Mutating a minibinder against Protein NO VEIN C-terminal domain-containing protein

The target is Protein NO VEIN C-terminal domain-containing protein from Cyclobacterium.

Target sequence: MNDSTTNDFVNFELDGREKAIDFLNRLKFTNLASTVNPFDTFDLIGFSNKSEPCVIEVKTRNVNIDSYPDVLIEKHKFESLIQYTDLGFIPLYLCIYKDGIILFNLKNEKEKNLIVSPVDCPSTTVETKSITKKDCYFLKPSIKGTFKNETTNIT

Starting binder: MSKEDRELLEALIAILEYLMRKLDEAEENGGDSKKKKKLIEMIQVVLGMIFDVLRRDMEEEEEEE

Co-folded model of the target and the binder:
């Protein structure tokens, strides 16, 4: 049970989109564009190295990858992103940690038996006078989708 | 226009072309009207992003020295 006590939301999010673009470029994604409307359901759009169109949600987490065994996504966010499969897009969930990145293909995660679990979340501001329960999925990271930055195999 | 704005615009145009192709495919197949409606909505979002880039770039060029 960890509470965030930092006010790094604005700077962390701005840096997160730049980090996500850099990472996806190294994976040979092309034509990456950041959305500008604050009500858009995703942060980035582009094409994979196989020229598959993707919508990408970027989530920055102020912890290390191994701090938690699973990665949280709100059910409403998951369901909103998965709808893009009907349009031929691959919905990706890109989580940026202090020591790396975990990338999920939500189309593949949908094929799993995901269990909805309520999670206590602040309802509004950082002054959090109320906590609401939000339905969430817990995603298990795979080795293939986990990229730690501490390795010496980067030149 | 800046290099960053030109690259962003090119990316958005590529995405728009993809969406237009998918809409054409849906119309040829007598496709699901909900799918066509979602495609049109996505095209409108992408067009809005294109226009925002063009508007922003025009405003930056007009800013006073």
């Amino acid at each position: 049970m960890n509470d965030s006590t930092t006010n790094d939301f604005v700077n962390f999010e701005l840096d997160g989109r730049e980090k996500a673009i850099d990472f996806l470029n190294r994976l040979k994604f092309t034509n990456l564009a950041s959305t500008v409307n604050p009500f858009d359901t995703f942060d980035l759009i582009g094409f994979s190295n196989k020229s598959e169109p993707c919508v990408i949600e970027v989530k920055t987490r102020n912890v290390n990858i191994d701090s938690y065994p699973d990665v949280l996504i709100e059910k409403h966010k998951f369901e909103s992103l998965i709808q893009y499969t009907d349009l031929g897009f691959i919905p990706l969930y890109l989580c940026i940690y202090k020591d790396g990145i975990i990338l999920f293909n939500l189309k593949n995660e949908k094929e799993k038996n995901l269990i909805v679990s309520p999670v206590d979340c602040p309802s509004t501001t950082v002054e959090t006078k109320s906590i609401t329960k939000k339905d969430c999925y817990f995603l298990k990271p795979s080795i293939k989708g986990t990229f730690k930055n501490e390795t010496t195999n980067i030149t | 226009m800046s290099k960053e704005d030109r690259e962003l615009l090119e990316a958005l145009i590529a995405i728009l072309e993809y969406l237009m192709r998918k809409l054409d495919e849906a119309e040829e197949n007598g496709g699901d009207s909900k799918k066509k409606k979602k495609l049109i909505e996505m095209i409108q979002v992408v067009l809005g992003m294109i226009f925002d880039v063009l508007r922003r770039d025009m405003e930056e060029e007009e800013e006073e020295e």

All structures and binding changes here come from computational prediction, not from laboratory measurement.

Q: What does Y18W do in the binder's first helix?

A: It is predicted to be damaging. The tyrosine rests against target F47, P53 and F89, whereas the tryptophan variant cannot be placed reliably. The larger ring may not fit. The starting design remains the parent, the best design so far, on which mutations are made.

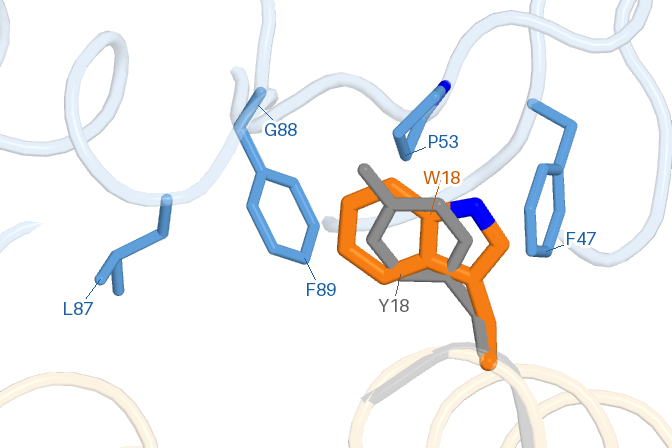
Y18W laid onto the parent's pose, with the old side chain gray, the new one orange and target F47, P53, L87, G88 and F89 blue. Only one of the repeated predictions is pictured each time, with dashes for its possible hydrogen bonds; a bond that most other predictions lack is treated as absent in the text.

Q: How about I15M, one turn away?

A: It is predicted to be tolerated, without a gain, so the parent stays. Isoleucine touches target I45 and F47; methionine keeps I45 and trades F47 for P53 and F89. Either hydrophobic side chain seems to suit this patch.

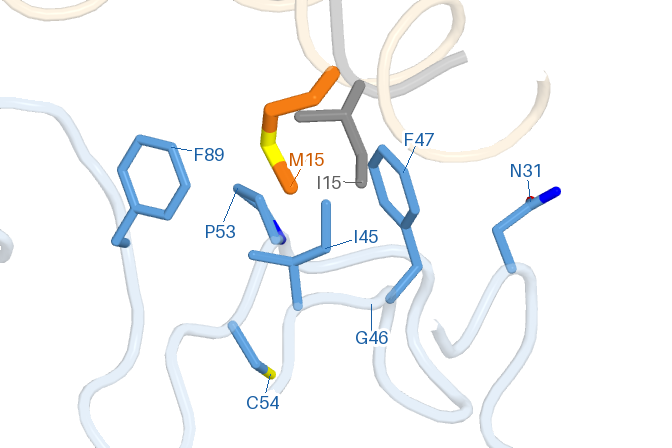
I15M among target residues including I45, F47, P53 and F89.

Q: What comes of E10D/K22A in the first helix?

A: The pair is predicted to be neutral and is not kept. Binder residue 10 only grazes target N31 with either acid, and alanine gives up K22's faint contact with target L87. Both positions look peripheral.

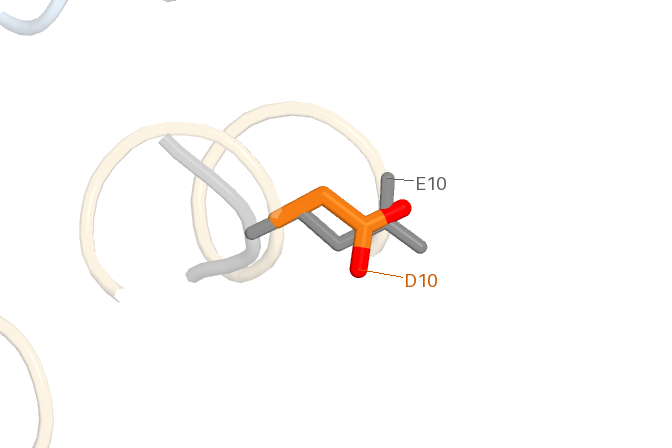
E10D, with no target residue close enough to draw.

Q: What happens with L12H?

A: It is predicted to destabilize the complex and is dropped. Binder L12 lies against target A33, and the histidine variant has no dependable pose. A polar ring probably matches that small nonpolar contact poorly.

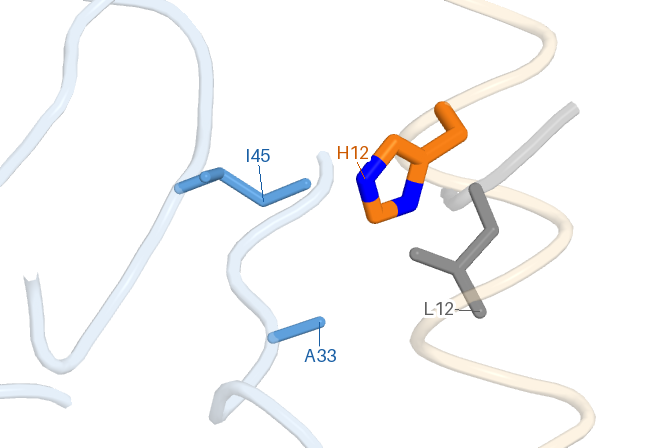
L12H beside target A33 and I45.

Q: How does A14R fare in the same helix?

A: It is predicted to be strongly advantageous and becomes the parent. Alanine scarcely reaches target N31 and F47. Arginine packs against both and hydrogen bonds to target T30, N31 and S51, suggesting that its long stem and polar tip suit this mixed surface.

The binder also shifts. Its A11 and L12 meet target I45 and its M42 reaches target L87, while its L12 leaves target A33 and its Y18 leaves target F47 and F89.

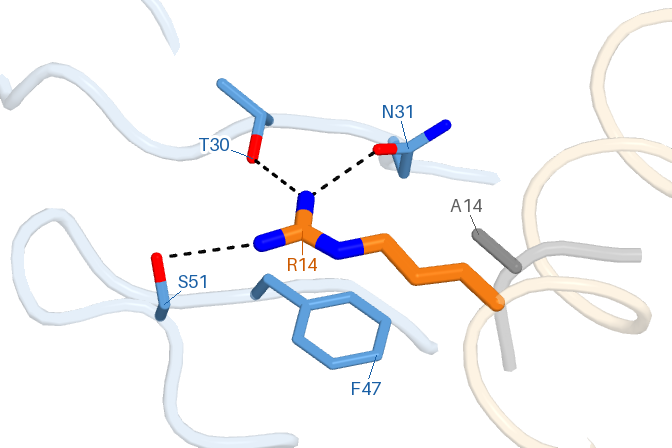
A14R with target T30, N31, F47 and S51.

Q: What about R14V/M42L, one mutation in each helix?

A: This round is predicted to be damaging, and the parent stands. Valine still touches target N31 and F47 but cannot form arginine's hydrogen bonds. In a shifted pose, binder L42 retains target Y84 and exchanges L87 for F42 and F89. The lost bonds are a plausible cause, though either mutation could contribute.

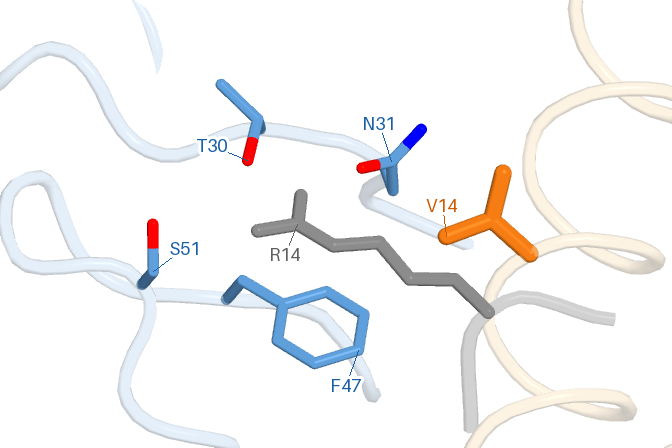
R14V with target T30, N31, F47 and S51.

Q: And R14Y/K35R?

A: The pair is predicted to destabilize the complex greatly and is discarded. Of R14's partners, tyrosine keeps only target F47. In the second helix, R35 hydrogen bonds to the backbone of target D86, a residue that lysine merely brushed. That bond apparently cannot offset the losses, which include contacts with target I45 as the binder moves.

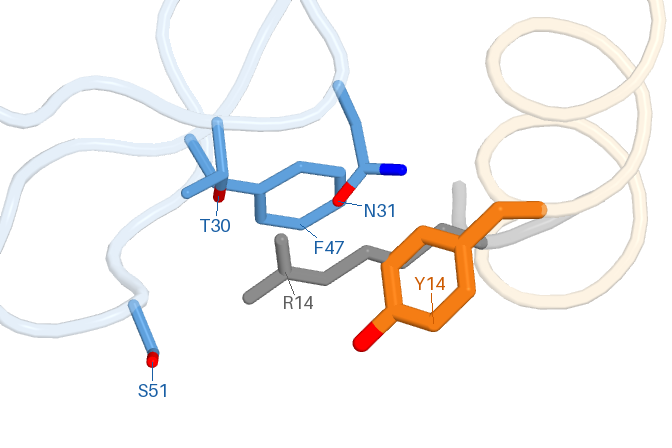
R14Y with target T30, N31, F47 and S51.

Q: What is the effect of E10Q/Y18M?

A: It is predicted to be damaging, so neither mutation stays. In the parent, Y18 touches target P53 and hydrogen bonds to the backbone of target L87. Methionine has no hydroxyl for that bond and sits against target F89 instead. Binder Q10 loses a marginal contact with target N31, and the shifted pose breaks R14's bond to target T30.

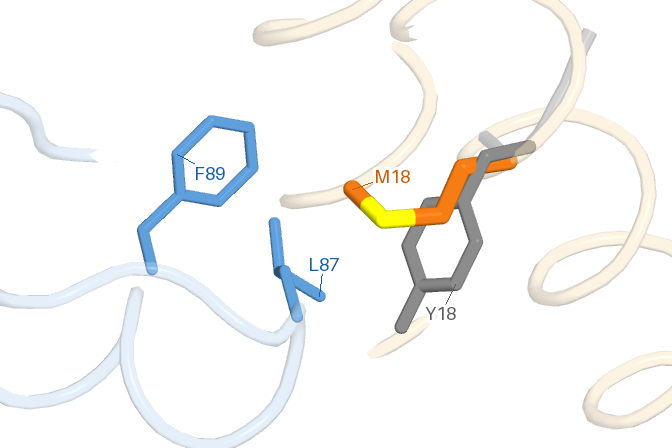
Y18M near target L87 and F89, with the old binder laid onto the new pose.

Q: How does Y18W behave now that the parent carries R14?

A: It is predicted to be severely damaging and is again set aside. Tryptophan preserves the contact with target P53 but loses the bond to the target L87 backbone. This single mutation suggests that tyrosine's hydroxyl matters, although added bulk may also hurt.

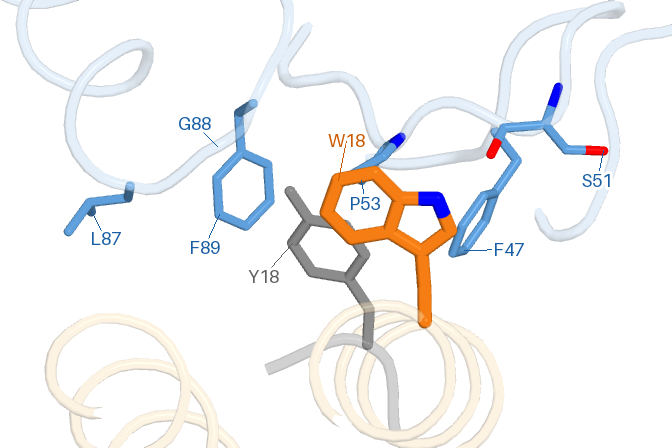
Y18W among target residues including F47, P53, L87 and F89.

Q: What does G31K do in the loop between the binder's helices?

A: It is predicted to destabilize the complex, and glycine stays. Neither residue makes lasting contact with the target, so contacts do not explain the result. Glycine may allow a turn that lysine adopts less easily.

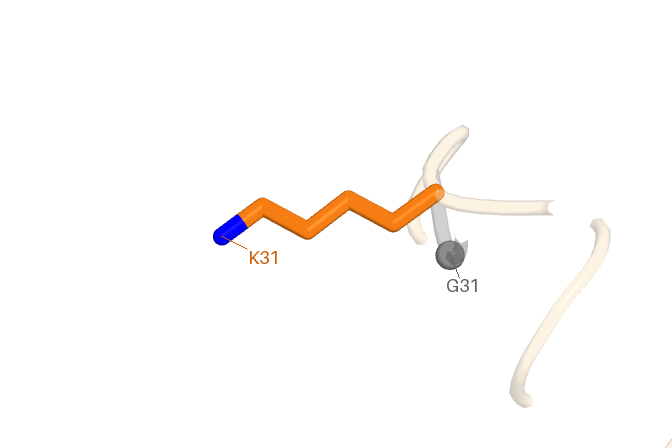
G31K, with no target residue near enough to show.

Q: How does R14A/V45K turn out?

A: It is predicted to be highly damaging and is not adopted. Returning to alanine removes the bonds to target T30, N31 and S51, and binder Y18 loses its backbone bond as the pose moves. In the second helix, V45 has no consistent target partner, and lysine only skims target Y84, offering little apparent compensation.

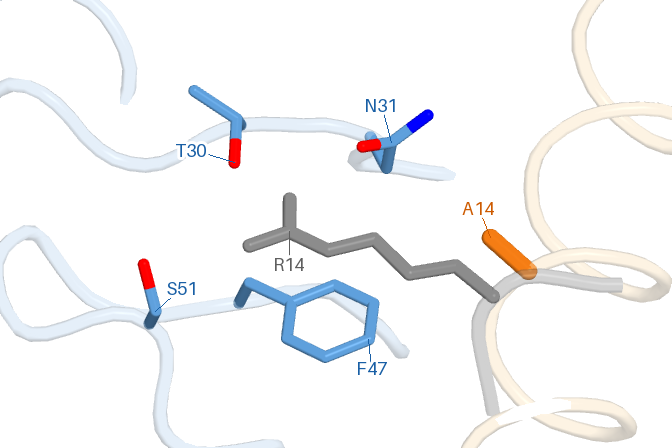
R14A with target T30, N31, F47 and S51.

Q: What follows from A11L/K35N?

A: The pair is predicted to destabilize the complex sharply, leaving the parent in place. Binder A11 nestles against target N31 and I45, while binder K35 hardly touches target D86. The variant's placement is uncertain. Crowding by leucine is a reasonable guess, but this round cannot separate the mutations.

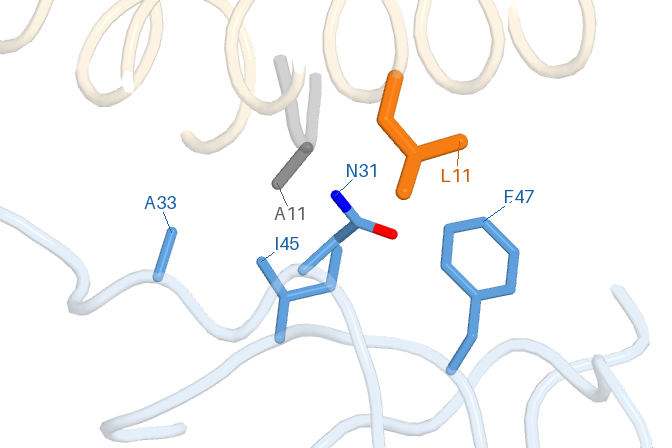
A11L beside target N31, A33, I45 and F47.

Q: What about R14Q/V45H?

A: It is predicted to be very damaging and is not carried forward. No trustworthy pose emerges, so the new contacts are unknown. Glutamine may be too short to reproduce arginine's hydrogen bonds, and histidine adds bulk where valine had no regular contact.

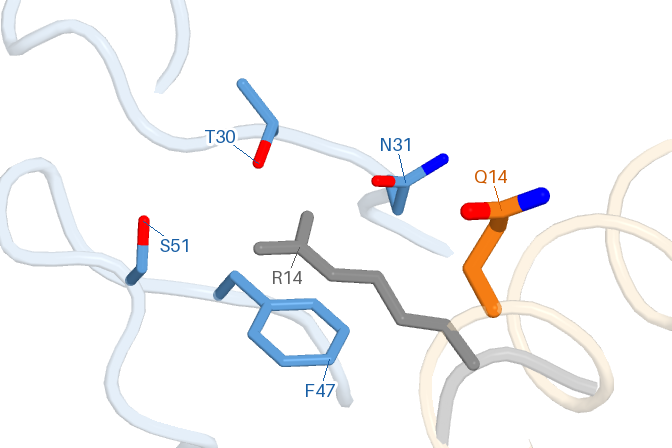
R14Q with target T30, N31, F47 and S51.

Q: What does K38L do in the second helix?

A: It is predicted to be damaging, and the parent is unchanged. Lysine's salt bridge with target D86 gives way to leucine packing against target Q83, Y84 and L87. The binder shifts, losing its A11 and L12 contacts with target I45 and its R14 bond to target T30. Here the new packing seems not to cover those costs.

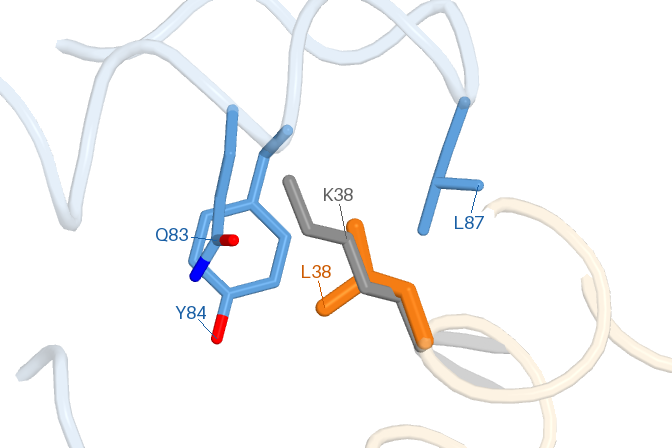
K38L near target Q83, Y84 and L87, with the old binder laid onto the new pose.

Q: And K38L/M49I?

A: Together they are predicted to stabilize the complex, and this becomes the parent. Binder L38 again trades the salt bridge for target Q83, Y84 and L87. Farther along the helix, M49 only grazed target N37, whereas isoleucine settles against target S34 and T35.

The same I45 and T30 contacts are lost, while binder L8 gains target N31 and binder A11 gains target F47. Since K38L alone is unfavorable, M49I makes the difference, perhaps by seating the helix against this target loop. Whether it would help without L38 is untested.

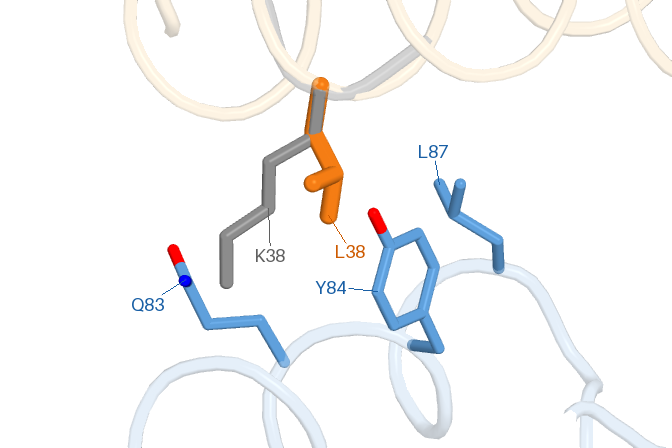
K38L from the paired mutations, near target Q83, Y84 and L87, with the old binder laid onto the new pose.

Q: What does R14A/Y18W do to this parent?

A: It is predicted to be strongly damaging and is dropped. Binder residue 14 now lacks a persistent target contact as either arginine or alanine. Tryptophan leans on target L87 but loses tyrosine's bond to its backbone. That loss fits the previous Y18W round, though a cost from R14A cannot be excluded.

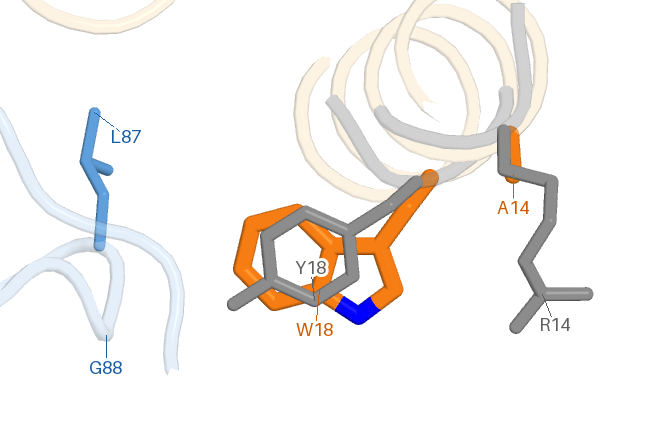
Y18W and R14A with target L87 and G88.

The best design overall carries A14R/K38L/M49I. It has a confidently modelled interface and is predicted to form a much more favorable complex than the starting binder.

Final binder: MSKEDRELLEALIRILEYLMRKLDEAEENGGDSKKKKLLIEMIQVVLGIIFDVLRRDMEEEEEEE

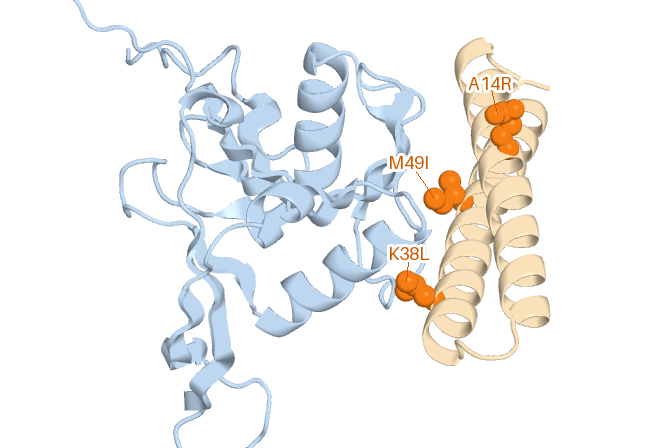
The final complex, with the target pale blue, the binder pale orange and side chains that differ from the start as orange spheres.

The predictions favor a largely hydrophobic face spanning both helices. On the first, binder L8 and a small A11 cover target N31, A33 and F47, while binder I15 and L19 meet the target's F47 and F89 patch. On the second, binder K35, L38, L39 and M42 gather around target L87, with M42 also reaching target F42, Y84 and F89. Binder V45, I49 and D52 follow the target loop around S34, T35 and V36. Leucine at 38 is favored only alongside the branched isoleucine at 49.

Two polar binder residues are also preferred: tyrosine at 18, for its bond to the target L87 backbone, and arginine at 14, although its hydrogen bonds do not persist in the final pose. The predictions argue against tryptophan at 18, histidine at 12 and lysine in place of the loop's G31. On the weaker evidence of paired mutations, they also discourage replacing R14 or enlarging A11.